A glutamate on a loop of the target, a bacterial HTH IS408-type domain-containing protein, lies cupped between CDR1 and CDR2 of the starting nanobody. All structures and binding effects here are computed, not observed.

Target: MAKKKKRTAMRKIREILRLHFDSKSSNRQIADALQMSKTNVYNSLSRFKESELTWPIPEDMPDTELQEGI

Starting binder: QVQLQESGGGLVQAGGSLRLSCAASGTTFDIIVMGWYRQAPGKERELVASIGRKGRINYADSVKGRFTISRDNAKNTVYLQMNSLKPEDTAVYYCAVRTDDSSNRVGDFNYWGQGTQVTVSS

Predicted starting complex, target first:
């Protein structure tokens, strides 16, 4: 349960980043598309931008590494 | 407000080496990530390498094993050692930084250098 929930959360993070950087979507548009709160979208983007990660994320980066990096 | 001074570009034969440097100045913000992008004629700008303030490093697949990024936090300077250069490495190389400035920024990095030309002849 906890591992599946974390994997689902990382999938959502990847989608937030793609919509933000590639599609140039607003936080509201992202929240609507992913059925998330606008606050959660903002917090996810803020965690990424405060991290040492860069866009694009390497295709072979595992979810555990993404989770530890953000 | 942040100024990025790039140096080290030039013309080199295939198999040769170059070392790029970029010093950042004019900021009171912490520099979270420093990196290098490149853009060849007719191609999109691509990330070459990045290095975080705590040492997290990322390389594009095309340069792994040949390029080495490093950072001197005391000097706010990033370096790119480029070995075993190939004609396909020919591009304008841009220094870029992400600071902890929370202001409105487009894209991943909020300050960019003017670029330095690297030309690798066959």
């Amino acid at each position: 349960m906890a591992k599946k929930k974390k994997r689902t959360a990382m999938r959502k993070i990847r989608e937030i980043l793609r919509l933000h950087f590639d599609s140039k979507s607003s936080n509201r548009q992202i929240a609507d598309a992913l059925q998330m709160s606008k606050t959660n979208v903002y917090n996810s983007l803020s965690r990424f931008k405060e991290s040492e990660l860069t866009w694009p994320i390497p295709e072979d980066m595992p979810d555990t590494e993404l989770q530890e990096g953000i | 407000q942040v100024q990025l001074q790039e140096s080290g570009g030039g013309l080199v034969q295939a198999g040769g080496s170059l070392r790029l440097s970029c010093a950042a100045s004019g900021t009171t913000f912490d520099i979270i990530v420093m990196g290098w992008y490149r853009q060849a004629p007719g191609k999109e700008r691509e990330l070459v390498a990045s290095i975080g303030r705590k040492g997290r490093i990322n390389y594009a697949d095309s340069v792994k094993g040949r390029f080495t990024i490093s950072r001197d936090n005391a000097k706010n300077t990033v370096y790119l050692q480029m070995n075993s250069l190939k004609p396909e490495d020919t591009a304008v190389y841009y220094c870029a930084v992400r600071t902890d400035d929370s202001s409105n920024r487009v894209g991943d990095f909020n300050y960019w250098g003017q670029g330095t030309q690297v030309t690798v002849s066959s």

Numbering is sequential along each chain, with no antibody scheme. The glutamate is target E52, met by binder I32, V33, K54 and R56. The starting binder serves as the first lead.

## Mutant 1

Might K54G/F109Y be expected to bind the target more poorly?

Prediction: Yes, far more poorly. Binder K54 in CDR2 rests against target E52 and hydrogen-bonds to it through its own backbone, while F109 in CDR3 lies on target T54. The mutant cannot be placed reliably, and this pair alone cannot separate the mutations' effects.

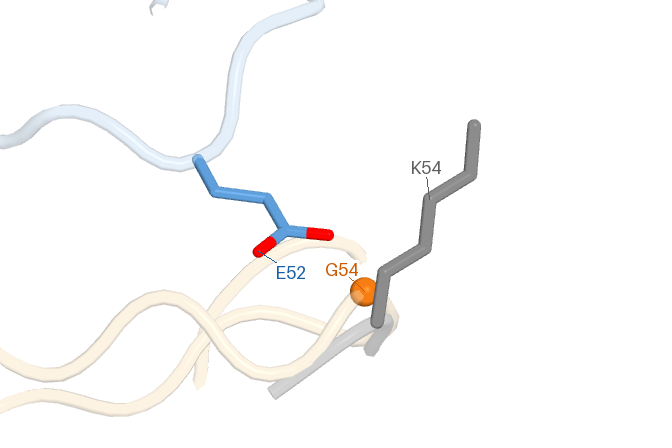
K54G beside target E52, overlaid on the earlier pose, with the old side chain gray, the new residue orange and the target blue. These views use one predicted model apiece and draw its polar contacts as dashes; a bond that most other predictions lack is treated as absent in the text.

## Mutant 2

Does D108Q hurt or help binding?

Prediction: It helps, and becomes the current lead. In CDR3, D108 touches target F21 and hydrogen-bonds to the backbone of W55. Glutamine instead packs against both aromatic residues, which may prefer a neutral neighbor. The pose also shifts, bringing framework Y37 and L47 to target P56 and P58, though binder E44 nears the like-charged target E59.

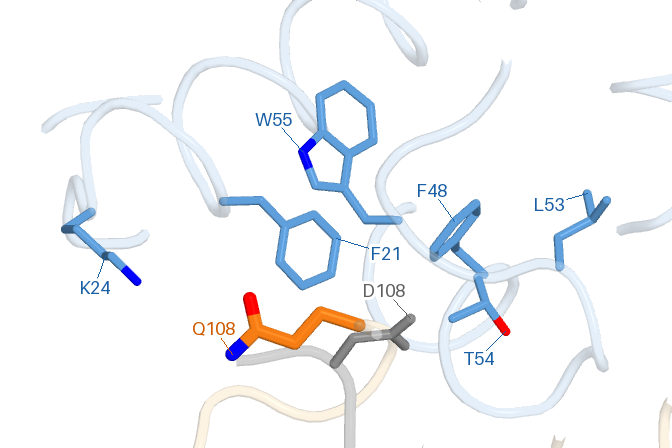
D108Q among target F21, T54 and W55.

## Mutant 3

Would V106Q/G107D bind less well than the current lead?

Prediction: No, far better, and both mutations join D108Q in the lead. CDR3 position 106 trades packing on target K49 for a hydrogen bond from its backbone to target H20. Position 107 gives up a backbone bond with target W55 and only grazes F21 and K49.

The pose moves again: binder S50 bonds to target T54, and the E44 charge conflict disappears, as does the Y37 bond. The gain may come from this reseating, and neither mutation can claim it alone.

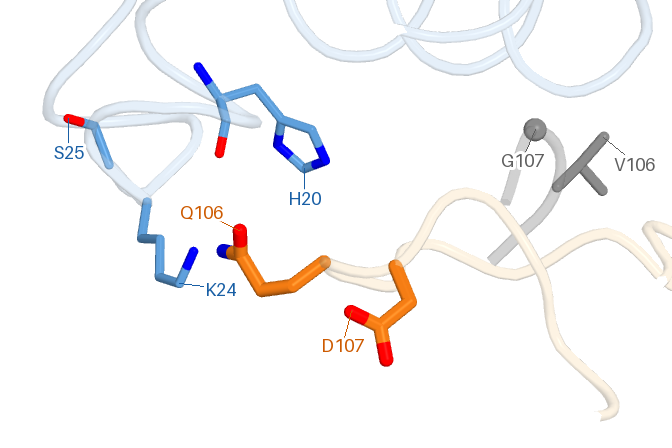
V106Q/G107D near target H20, K24 and S25, with the old binder overlaid on the new pose.

## Mutant 4

What does K54N do to the interaction?

Prediction: It loosens it. Asparagine keeps the contacts with target E52 and adds a hydrogen bond, but binder R98 loses its bond to the backbone of target F48. Beside a glutamate, lysine's positive charge may be worth more than the added bond.

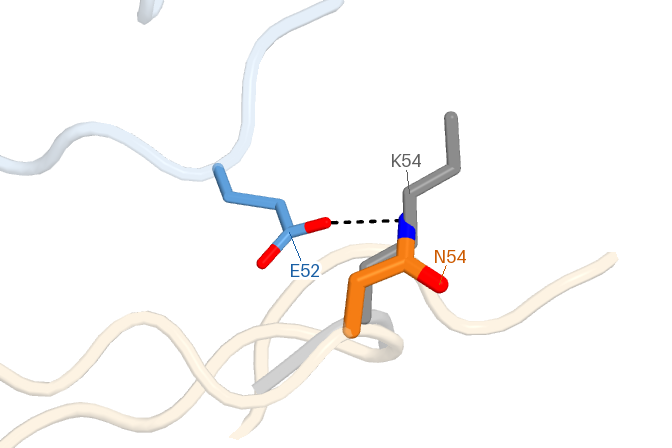
K54N beside target E52.

## Mutant 5

Might D107L be expected to bind more poorly?

Prediction: Yes, much more poorly. Where aspartate only brushes the target, leucine nestles against its H20, F21, L45 and F48. Yet binder N58 and R98 lose their bonds to the target backbone at T54 and F48. Filling this hydrophobic patch seems to disturb more valuable contacts elsewhere.

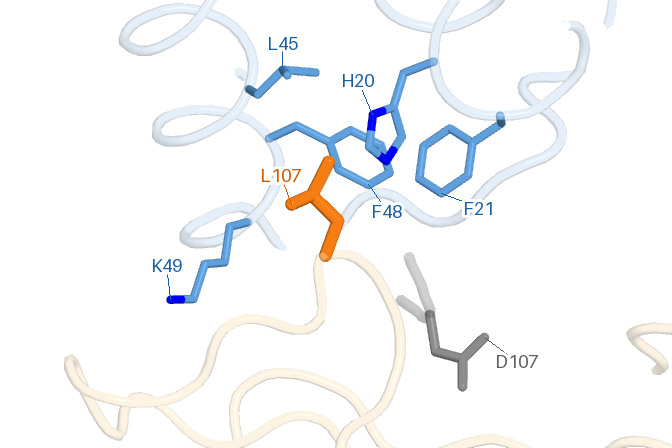
D107L among target H20, F21, L45 and F48, with the old binder overlaid on the new pose.

## Mutant 6

Does R56H/N58I hurt or help binding?

Prediction: It hurts badly. In CDR2, R56 forms a salt bridge with target E65, and N58 hydrogen-bonds to target T54 and P56. No convincing complex emerges. Histidine is shorter and mostly neutral, and isoleucine's side chain cannot hydrogen-bond, so either could be responsible.

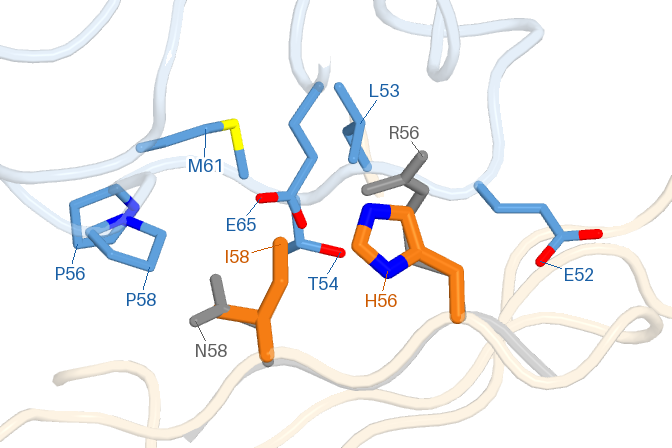
R56H/N58I facing target E52, T54, P56 and E65.

## Mutant 7

Would I32H/R105W bind less well than the current lead?

Prediction: Yes, less well. I32 in CDR1 sits against target E50 and E52, whereas histidine hardly reaches K49 and E52. In CDR3, position 105 exchanges its backbone bonds to target H20 and K49 for packing against H20 and L45. Binder N58, R98 and Q106 also lose hydrogen bonds, which the new packing apparently cannot repay.

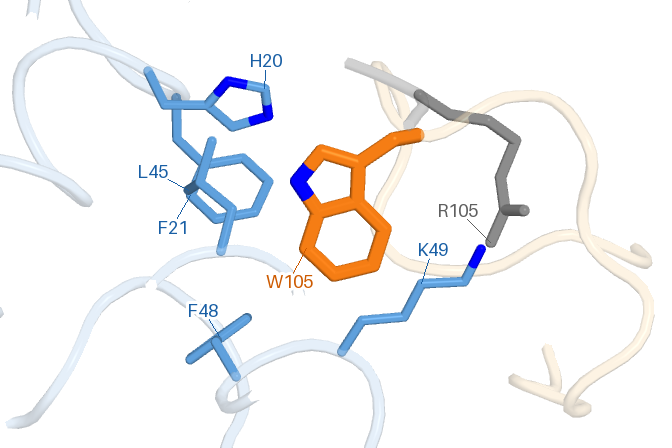
R105W near target H20, L45 and K49.

## Mutant 8

What does F109Y alone do to the interaction?

Prediction: It loosens it greatly. Binder F109 leans on target T54, and with tyrosine no dependable pose is found. The added hydroxyl may lack room or a bonding partner. This mutation could also account for mutant 1, leaving the effect of K54G unknown.

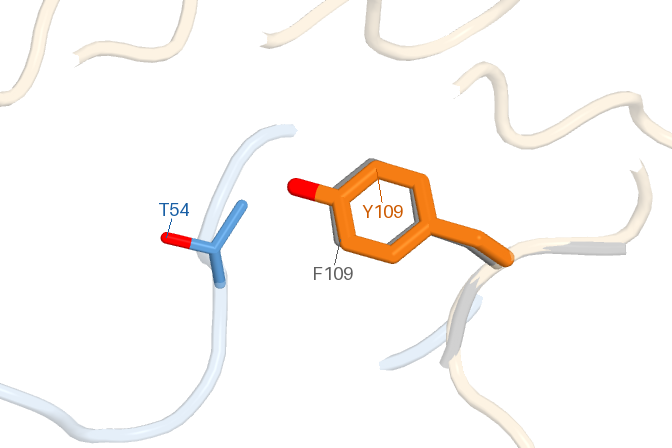
F109Y beside target T54.

## Mutant 9

Might G52Q/G55V be expected to bind more poorly?

Prediction: Yes, far more poorly. Both CDR2 glycines skim target E52, and the mutant's placement is uncertain. Glycine fits tight spaces and unusual backbone angles, so added side chains may crowd or reshape this loop.

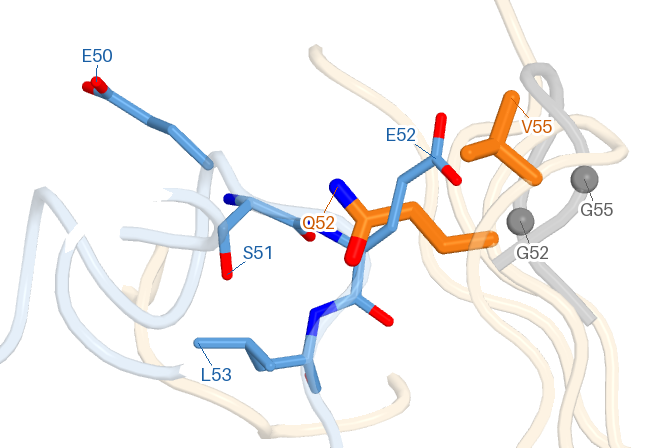
G52Q/G55V near target E50 through L53, overlaid on the earlier pose.

## Mutant 10

Does I32H/V33Y hurt or help binding?

Prediction: It hurts severely. These compact CDR1 side chains both press on target E52, and their replacements yield no trustworthy complex. Rings may be too bulky here, although neither mutation is tested alone.

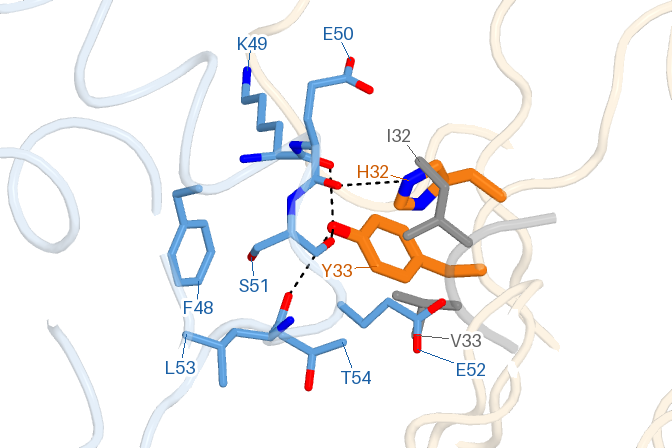
I32H/V33Y along target F48 through T54.

## Mutant 11

Would R98F bind less well than the current lead?

Prediction: Yes, far less well. From CDR3, R98 lies against target K49 and hydrogen-bonds to the backbone of F48, S51 and L53, where a helix gives way to a loop. Exposed carbonyls at such a site suit arginine's branched, positive tip. A phenyl ring offers no donors, which probably explains why the mutant has no clear pose.

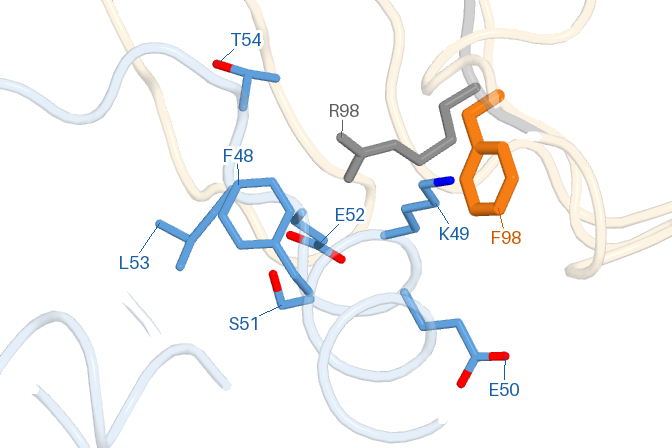
R98F near target F48, K49, S51 and L53.

## Mutant 12

What does R98N/N104Y do to the interaction?

Prediction: It loosens it sharply. Asparagine replaces the arginine's network with a bond to the backbone of target K49. Further along CDR3, tyrosine keeps position 104's contact with target Y42 and adds H20, but binder N58 loses its bonds to the target backbone. Asparagine's short reach is a plausible cause, though the tyrosine may contribute.

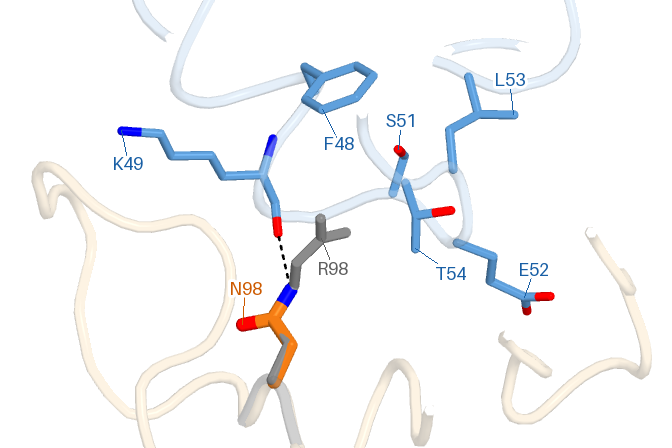
R98N near target F48, K49, S51 and L53.

## Mutant 13

Might R98K/R105E be expected to bind more poorly?

Prediction: Yes, much more poorly. The lead's R98 grips the target backbone while R105 meets target H20 and K49; the mutant cannot be positioned with confidence. Lysine keeps the charge but may not reproduce arginine's bonds. The charge reversal at 105 prevents a clean test of that idea.

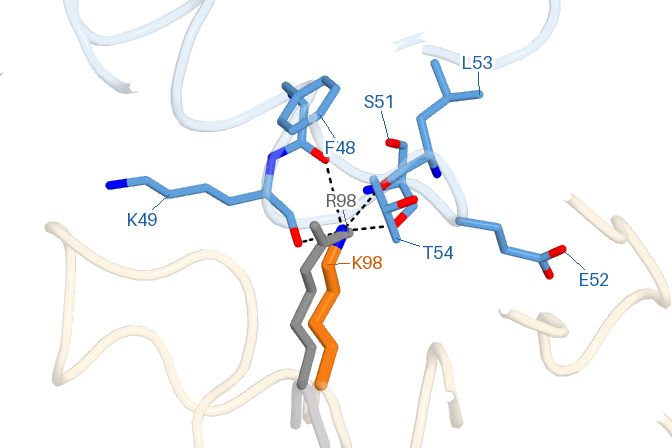
R98K facing target F48, S51 and L53.

## Mutant 14

Does R98D hurt or help binding?

Prediction: It hurts greatly. No credible pose remains. Aspartate is short, negative and unable to donate arginine's hydrogen bonds, so it probably repels the target carbonyls that R98 holds.

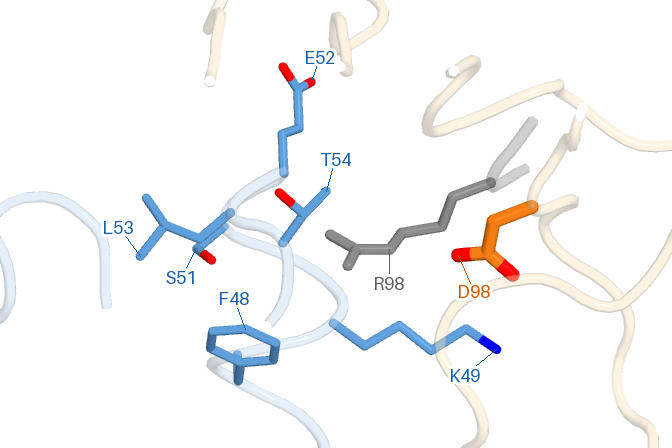
R98D beside target F48, S51 and L53.

## Mutant 15

Would R56H/Q108Y bind less well than the current lead?

Prediction: Yes, far less well. In the lead, R56 pairs with target E65, while Q108 fits against target F21, T54 and W55 and now bonds to the W55 backbone. The mutant's binding mode is unresolved. A lost salt bridge, an oversized ring or both could explain the drop.

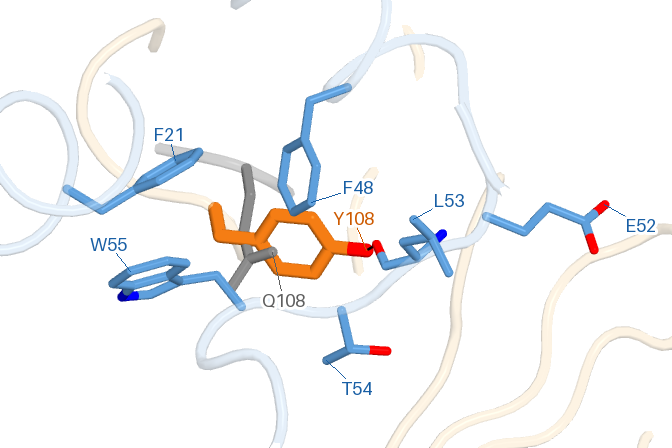
Q108Y among target F21, T54 and W55.

## Mutant 16

What does G55Y/N58D do to the interaction?

Prediction: It loosens it greatly. Binder G55 lightly touches target E52, and N58 bonds to the target backbone at T54 and P56. With no reliable complex, the cause is open: tyrosine may strain the CDR2 turn, while aspartate lacks asparagine's donor group.

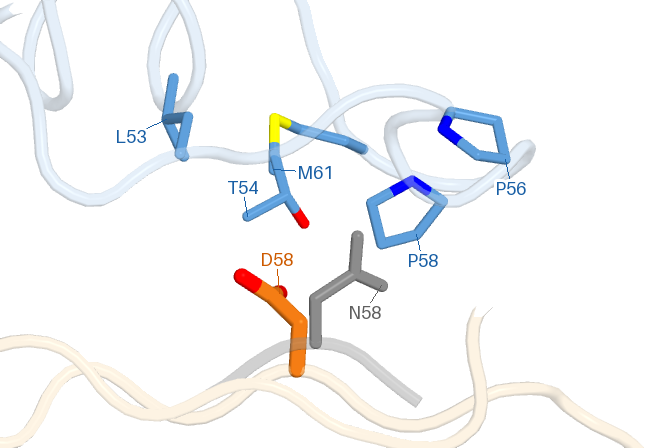
N58D near target T54, P56 and P58.

## Mutant 17

Might G52D be expected to bind more poorly?

Prediction: Yes, far more poorly. Binder G52 makes only glancing contact with target E52, yet the mutant finds no settled placement. Aspartate may repel the glutamate, and simple crowding would also fit the earlier mutant containing G52Q.

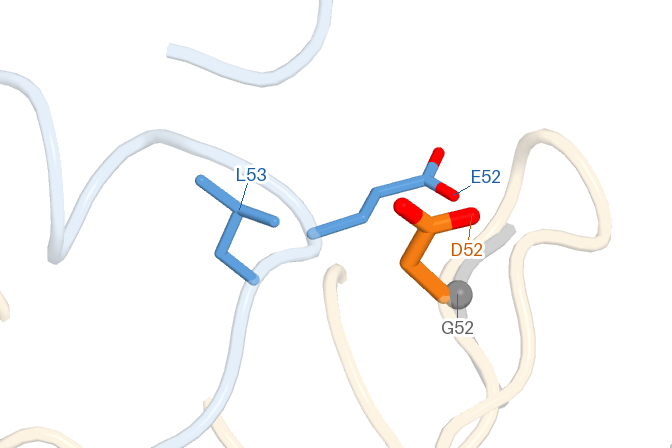
G52D beside target E52 and L53, overlaid on the earlier pose.

## What the target wants

The best design is mutant 3, carrying V106Q/G107D/D108Q. It is predicted to bind far better than the start, through a confidently modelled interface.

Final binder: QVQLQESGGGLVQAGGSLRLSCAASGTTFDIIVMGWYRQAPGKERELVASIGRKGRINYADSVKGRFTISRDNAKNTVYLQMNSLKPEDTAVYYCAVRTDDSSNRQDQFNYWGQGTQVTVSS

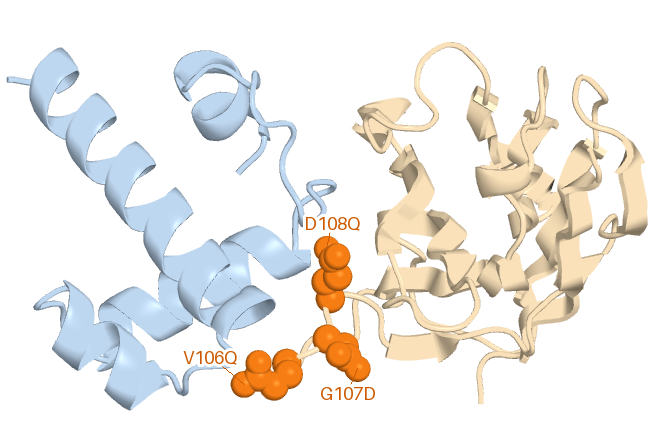
The final complex, with the target pale blue, the binder pale orange and the V106Q/G107D/D108Q side chains as orange spheres.

The predictions favor a binder that hydrogen-bonds to the target's backbone from F48 to P56, using arginine at binder position 98 and asparagine at 58. Around target E52, they favor compact hydrophobic residues at binder 32 and 33, glycines at 52 and 55, lysine at 54, and arginine at 56 reaching target E65. In CDR3 they favor glutamine at 108, the Q106/D107 pair and phenylalanine at 109. Support for positions 32, 33, 55, 56, 58 and 106 comes only from paired mutations.

They argue against replacing binder R98, adding a side chain at G52 or a hydroxyl at F109, and gaining hydrophobic contact near target H20 and L45 at the expense of hydrogen bonds to the target backbone.